User: An arginine sits on a strand of my target, a secreted protein from Actinomycetes, near several hydrophobic side chains. How does this nanobody meet it?

Target: MYRQGDVLIVPVARESLPPGTEALPQQPRDGRGRLVLALGEVTGHAHAVVGPGTLVRESGPFGASYLHLPDGGRVVHEEHAAIPLPKGWYRVVRQREYVPGAVRVVAD

Starting nanobody: QVQLVESGGGLVQAGGSLRLSCAASGSLFYVIFEGWYRQAPGKQRELVAAIFPGDELFYADSVKGRFTLSRDNAKNTVYLQMNSLKPEDTAVYYCNVSMARSYWGQGTQVTVSS

Folding the sequences together gives this model.
């Protein structure tokens, strides 16, 4: 497992990937050509991947995120050391996240 | 299809213990994440504990040594044993099981009184 701040990057063997993972909606790259894993609300600083790859995400407020690096890559951030990642698939998990409009709390 | 049913929440005094359960109905194949999140009013949703691929356990720093995540494969159930509870642990706790899609429980309230 790799960690950059509150972003957890967990290797997943391709043969262990659930069917349908590759069909999840692909996320567009930002204006700088990066796959943004997480964006800082105040700073605009981002945990992001540069280089070839795809980021897919399940729709919805709790949607799962998966990163495919066919040739490996690097996770970069303005305030953290870059992390080289081997080729493969990764589950991307935010340890802390605001979830807008999410939760129906059952009152009495 | 998979449905998750959470149980075991409630009101407890500080220093007390609770065990949360997340029972899955349906087939659990290609599970790549099982875990518990919590969210208190006005706070961010926080990943509390998880089982990652390769049986790698994760615990948030605020709960290490107090919370234990375990699994009963025969019952398709994940447990969160919460010991030495503090008022800061008060939140709605959500179970999450991810395959290609994420499945979530309805949430269970945990209230820790001082």
């Amino acid at each position: 497992m790799y960690r950059q701040g509150d972003v957890l990057i967990v290797p997943v063997a391709r043969e262990s990937l659930p069917p349908g993972t590759e069909a999840l909606p692909q996320q567009p790259r930002d204006g700088r050509g990066r796959l943004v894993l997480a964006l800082g609300e105040v700073t605009g600083h981002a945990h992001a991947v540069v280089g070839p790859g795809t980021l897919v995400r399940e729709s919805g407020p709790f949607g799962a995120s998966y990163l495919h690096l066919p040739d490996g890559g690097r996770v970069v951030h303005e305030e953290h050391a870059a992390i080289p990642l081997p080729k493969g698939w990764y589950r991307v998990v935010r340890q802390r996240e605001y979830v807008p409009g999410a939760v129906r709390v059952v009152a009495d | 299809q998979v449905q998750l049913v959470e149980s075991g929440g409630g009101l407890v005094q500080a220093g007390g213990s609770l065990r949360l359960s997340c029972a899955a109905s349906g087939s659990l194949f290609y599970v790549i994440f099982e875990g518990w999140y919590r969210q208190a009013p006005g706070k961010q949703r926080e990943l509390v504990a998880a089982i990652f691929p390769g049986d790698e356990l994760f615990y948030a720093d605020s709960v290490k040594g107090r919370f234990t995540l375990s699994r009963d494969n025969a019952k398709n159930t994940v447990y969160l044993q919460m010991n030495s509870l503090k008022p800061e642990d008060t939140a709605v706790y959500y179970c999450n099981v991810s395959m290609a899609r994420s499945y979530w429980g309805q949430g269970t309230q945990v209230t820790v009184s001082s």

Expert: That is target R91, which touches binder I32 and F33 and hydrogen-bonds to binder S98. Numbering runs sequentially along each chain, without an antibody scheme. None of these binders has been made or tested, so all structures and binding effects are predictions.

User: What does I32L+F33W do in CDR1?

Expert: Besides that arginine, I32 touches target Y66 and F33 touches target V93. The variant scores below the start and has no reliable pose. Tryptophan may be too bulky, but the edits are not separated here.

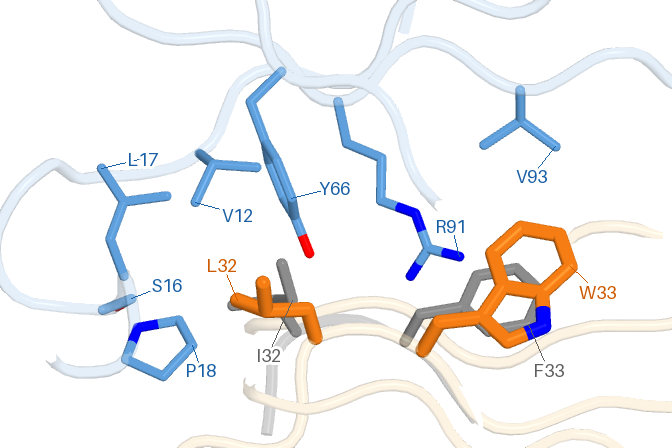
I32L+F33W near target Y66, R91 and V93, with old side chains gray, new ones orange and target residues blue. In every panel, a dashed line is a polar contact in that particular model; some don't hold up in repeat predictions, and the text doesn't count them.

User: And Y30F+F58L?

Expert: Y30 in CDR1 rests against target L17, P18 and P19, and F58 in CDR2 against target L8 and Q95. Predicted affinity falls. With the pose uncertain, either the lost hydroxyl or the lost ring could be responsible.

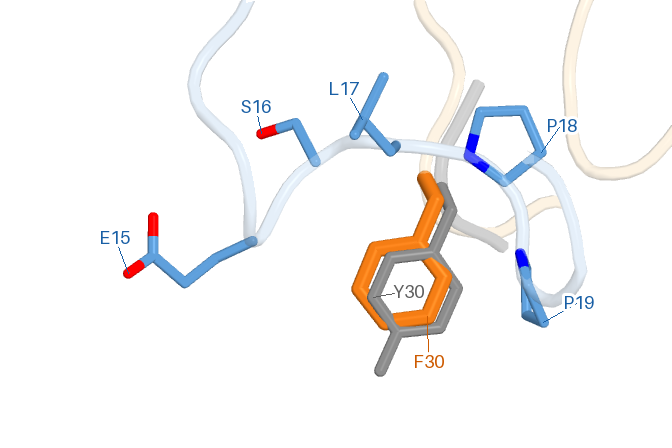
Y30F beside target L17, P18 and P19.

User: What about Y30F+F52E+E56Y?

Expert: Y30 meets those prolines; in CDR2, F52 covers target M1, L8, V10 and V93, while E56 grazes M1. Computed binding goes down, and no clear pose emerges. A carboxylate on that hydrophobic patch is a plausible cause.

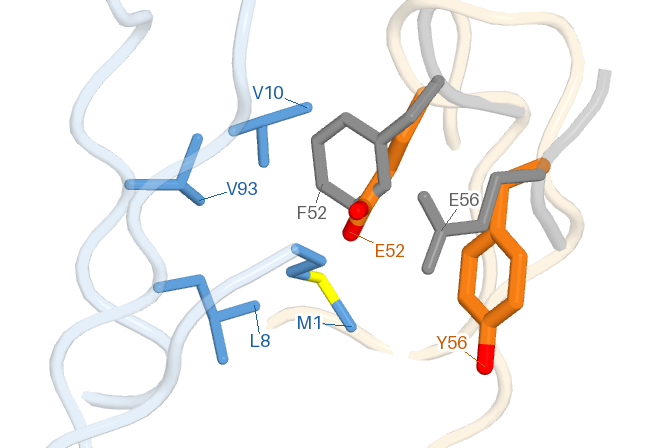
F52E+E56Y overlaid on the earlier pose, near target M1, L8, V10 and V93.

User: How does F52Y+S98G fare?

Expert: F52 occupies that patch, and S98 in CDR3 bonds to target R91. The pair is predicted to impair binding. Its placement is unreliable, but glycine cannot supply serine's hydroxyl, and tyrosine may bury one unfavorably.

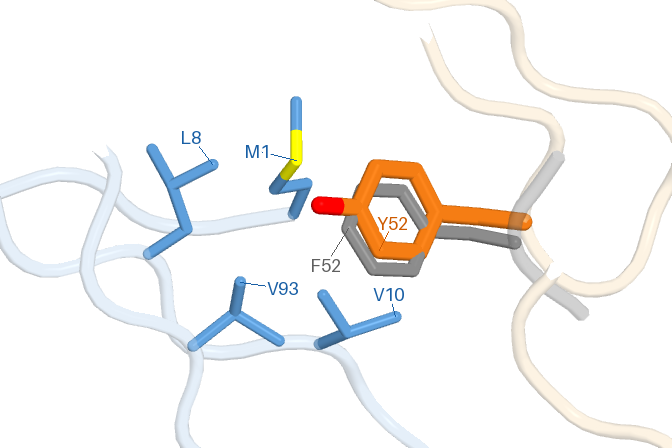
F52Y against target M1, L8, V10 and V93.

User: What of D55G alone?

Expert: D55 in CDR2 has no stable target contact. Predicted affinity rises sharply, making this the current lead. G55 has none either, but binder P53 and E56 now pack against target V10 and M1, respectively, while binder A100 eases off target P18. Glycine's flexibility, or removing the charge, may let the loop settle.

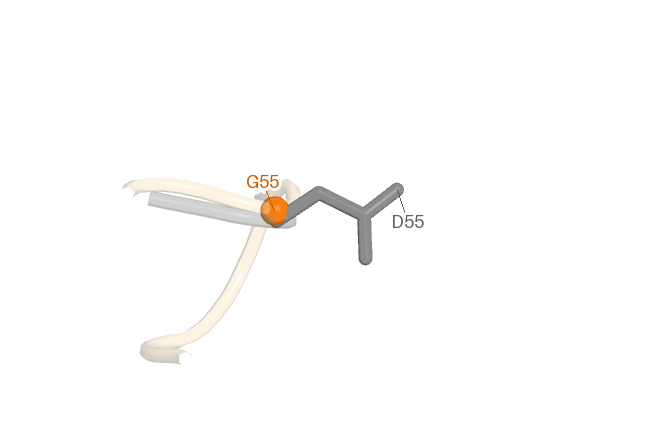
D55G, with no target residue close enough to draw.

User: Suppose we add F29S+V31I+E34M.

Expert: None of these CDR1 residues steadily touches the target. The variant scores above the current lead and replaces it. The new side chains also stay clear, though binder M99 gains contact with target P18. The effect may be indirect, through loop shape.

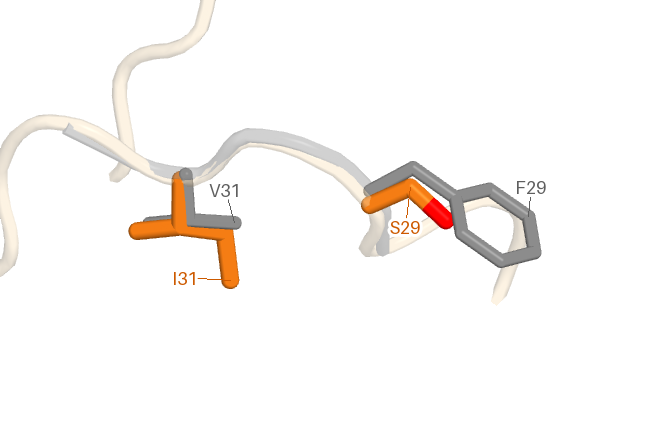
F29S+V31I, with no target residue within drawing range.

User: What happens with Y30G?

Expert: Y30 now lies against target S16, P18 and P19. Computed binding is about unchanged, so the current lead stays. Glycine only brushes target P18, suggesting that the ring contributes little overall.

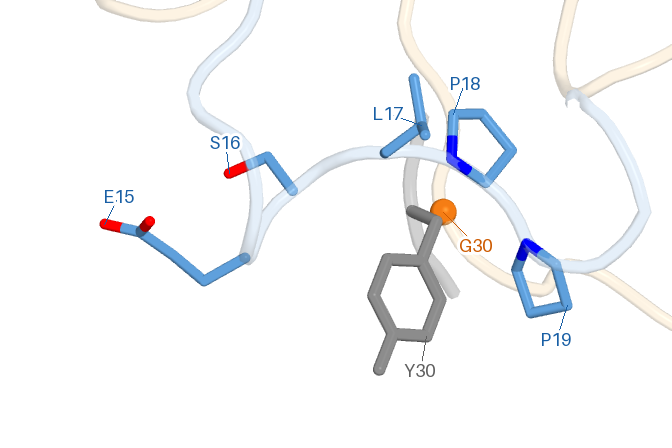
Y30G beside target S16, P18 and P19.

User: And E56K+L57Q+R101K?

Expert: E56 bonds to target M1's backbone, L57 has no lasting contact, and R101 in CDR3 forms a salt bridge with target E58. Predicted affinity falls steeply, without a dependable pose. Reversing the charge at 56 or altering that bridge could contribute.

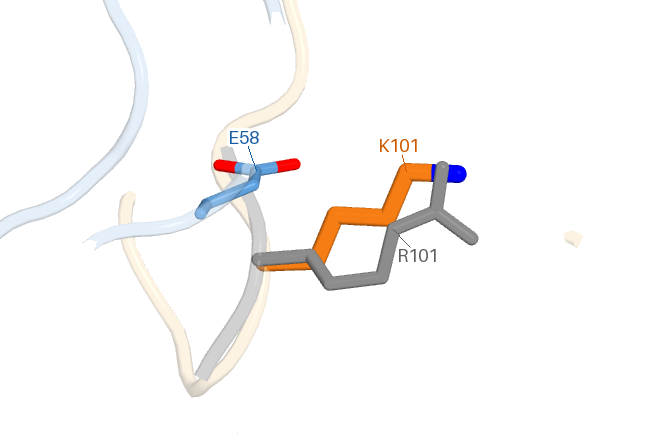
R101K overlaid on the earlier pose, near target E58.

User: What does F58I do by itself?

Expert: F58 contacts target M1, L8 and Q95. This variant scores far below the current lead and cannot be placed confidently. Isoleucine is hydrophobic too, so the ring's flat shape and reach probably matter.

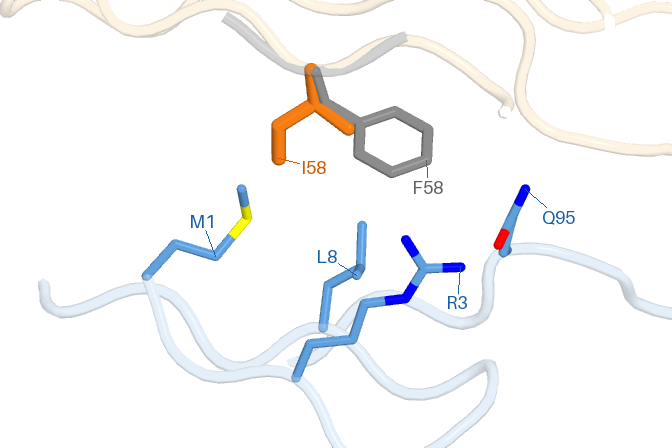
F58I overlaid on the earlier pose, near target M1, L8 and Q95.

User: How about Y30D+F58V?

Expert: Y30 sits on the target prolines, and F58 on the patch around target L8. Computed binding goes down sharply, leaving the pose unresolved. The loss fits a need for the ring at 58, though aspartate may add to it.

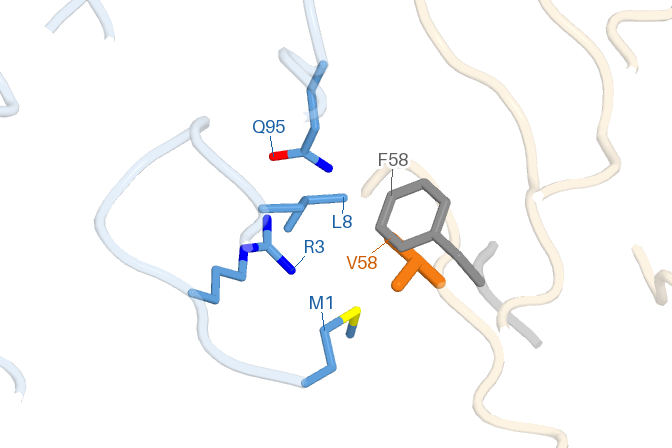
F58V near target M1, L8 and Q95.

User: And A100R in CDR3?

Expert: A100 skims a target surface that includes P18, T21 and Y66. Predicted affinity holds about level, and the edit is not kept. Arginine reaches target P18, G20, T21 and L24, while binder M99 loses its contact with P18. Added contacts need not bring a net gain.

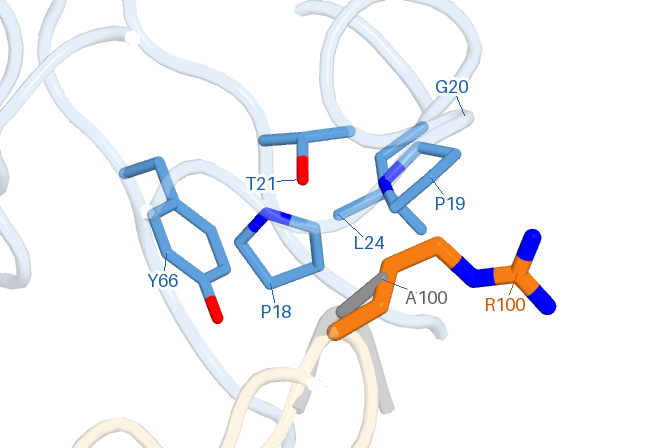
A100R among target P18, G20, T21 and L24.

User: What comes of Y30I+M99N+S102R?

Expert: Y30 and M99 both touch target P18, and the backbones of M99 and S102 bond to target Y66 and E58, respectively. The combination is predicted to impair binding greatly. No trustworthy pose results, though arginine at 102 might be repelled by target R91.

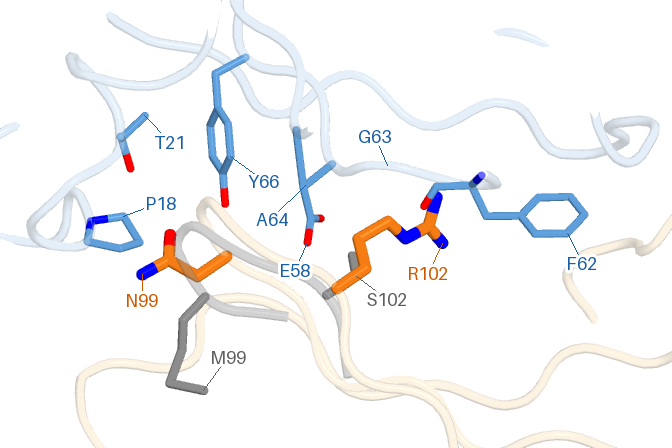
M99N+S102R overlaid on the earlier pose, near target P18, E58, F62 and Y66.

User: And M99L+A100V+R101K?

Expert: M99 meets target P18 and Y66, A100 makes glancing contacts, and R101 pairs with target E58. The variant scores far below the current lead, with no settled pose. Both variants containing R101K fare badly, which casts suspicion on it without isolating it.

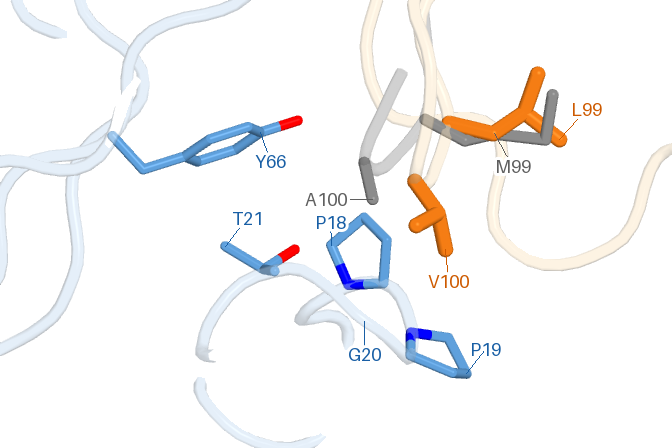
M99L+A100V overlaid on the earlier pose, near target P18, T21 and Y66.

User: What about Y30N+M99K?

Expert: Both old side chains lean on target P18. Computed binding goes up, and this becomes the current lead. N30 still touches target P18 and P19; K99 keeps the backbone bond to target Y66 but gives up P18. These contacts do not clearly explain the gain.

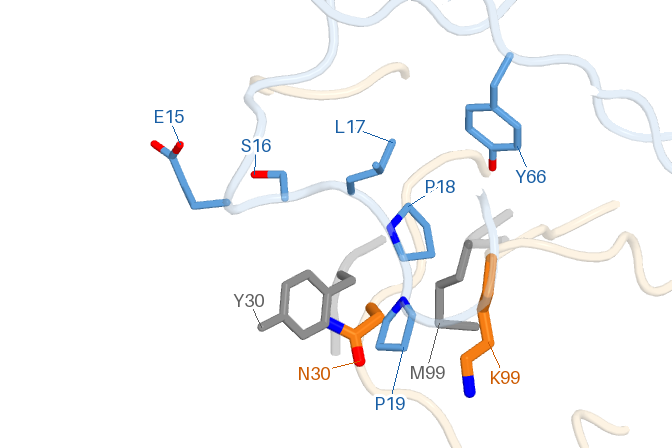
Y30N+M99K near target P18, P19 and Y66.

User: How does N30G+F33I+S102N compare?

Expert: N30 touches the target prolines, F33 touches target V93, and S102's backbone bonds to target E58. The set is predicted to improve binding and is carried forward. G30 grazes target P18, and I33 meets target R91. N102 keeps the backbone bond, contacts target A64, and hydrogen-bonds to target R91 and the F62 backbone. That network may explain the gain, though no edit is isolated.

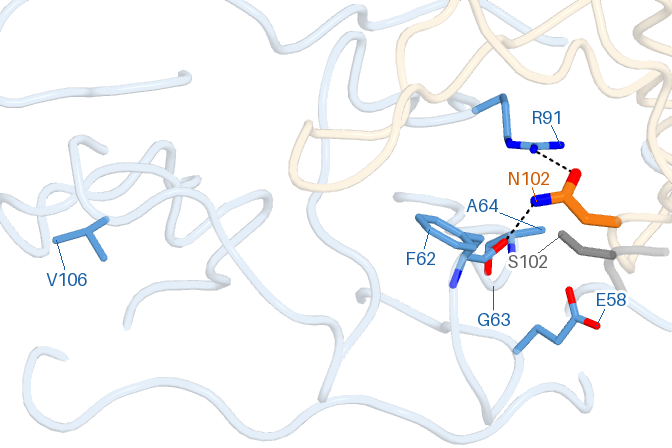
S102N among target E58, F62, A64 and R91.

User: What follows from K99Y+A100G+N102R?

Expert: K99 bonds to target Y66, A100 now rests on target G20 and T21, and N102 holds that network. Predicted affinity falls a long way. Y99 and G100 make only faint contact, while R102 forms a salt bridge with target E97 but approaches target R91. Repulsion and lost hydrogen bonds probably outweigh the bridge.

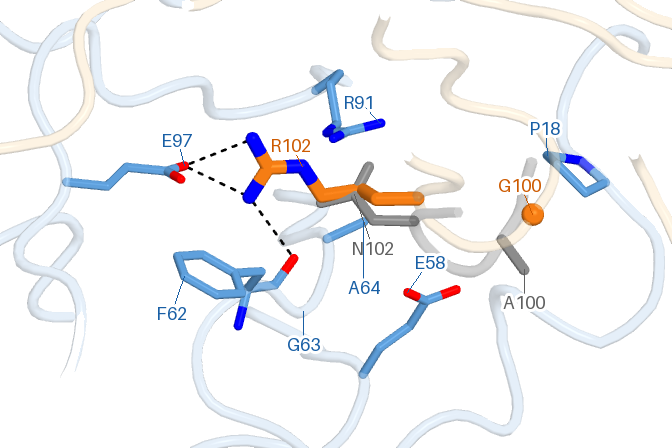
A100G+N102R near target P18, F62, R91 and E97.

User: And I32L+I33D+P53V?

Expert: I32 contacts target P18 and Y66, I33 target R91, and P53 target V10. Computed binding goes down heavily. L32 meets target V12 and Y66, D33 forms a salt bridge with target R91, and V53 merely brushes target P11. Binder F52 also loses target L8, so the bridge may not repay the lost packing.

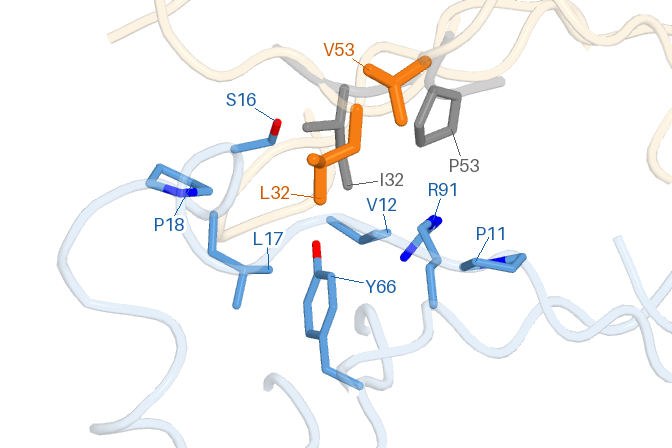
I32L+P53V near target P11, V12, P18 and Y66.

User: What about I32L on its own?

Expert: I32 sits against target P18 and Y66. The variant scores about level with the current lead, which stays. Leucine keeps both contacts and adds target V12, suggesting that its companion edits drive the earlier losses.

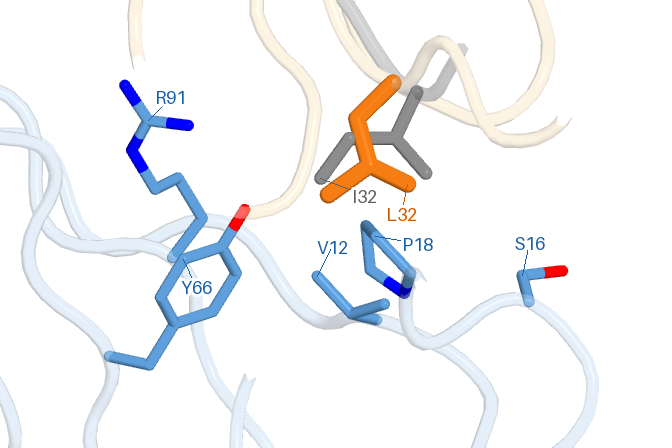
I32L beside target V12, P18 and Y66.

User: And G30Y+K99Y?

Expert: G30 scarcely reaches target P18, and K99's backbone bonds to target Y66. The pair is predicted to impair binding severely. That bond survives and both tyrosines press on target P18, while binder A100 shifts there from target G20 and T21. The rings may crowd CDR3 out of position.

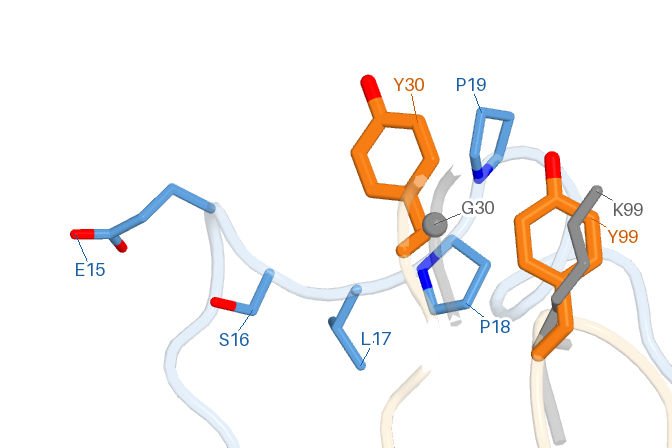
G30Y+K99Y near target P18 and P19.

User: Which design comes out best, and what does this target want?

Expert: The current lead, F29S+Y30G+V31I+F33I+E34M+D55G+M99K+S102N, scores far above the start and has a confidently predicted interface.

Its sequence: QVQLVESGGGLVQAGGSLRLSCAASGSLSGIIIMGWYRQAPGKQRELVAAIFPGGELFYADSVKGRFTLSRDNAKNTVYLQMNSLKPEDTAVYYCNVSKARNYWGQGTQVTVSS

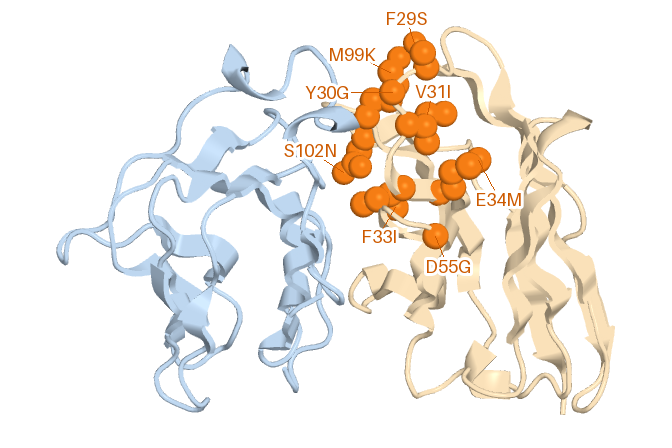
The final complex, with the target pale blue, the binder pale orange and side chains that differ from the start as orange spheres.

The predictions favor phenylalanine at binder 58, and probably 52, over the patch around target L8, with P53 on target V10 and glycine at 55. Around target R91, the favored design has uncharged partners: hydrophobic I33 and hydrogen-bonding S98 and N102. Binder R101 stays against target E58, position 32 accepts isoleucine or leucine, and position 30 needs no ring.

The framework also carries the modelled interface, though no variant probes it. Binder R45 and L47 pair backbones with target E97 and Q95, binder E46 forms a salt bridge with target R96, and binder W104 rests on target F62.

The predictions argue against an aliphatic side chain at binder 58. Less certainly, since these come only in combinations, they disfavor acids at 33 or 52, tyrosine at 99, lysine at 101 and arginine at 102.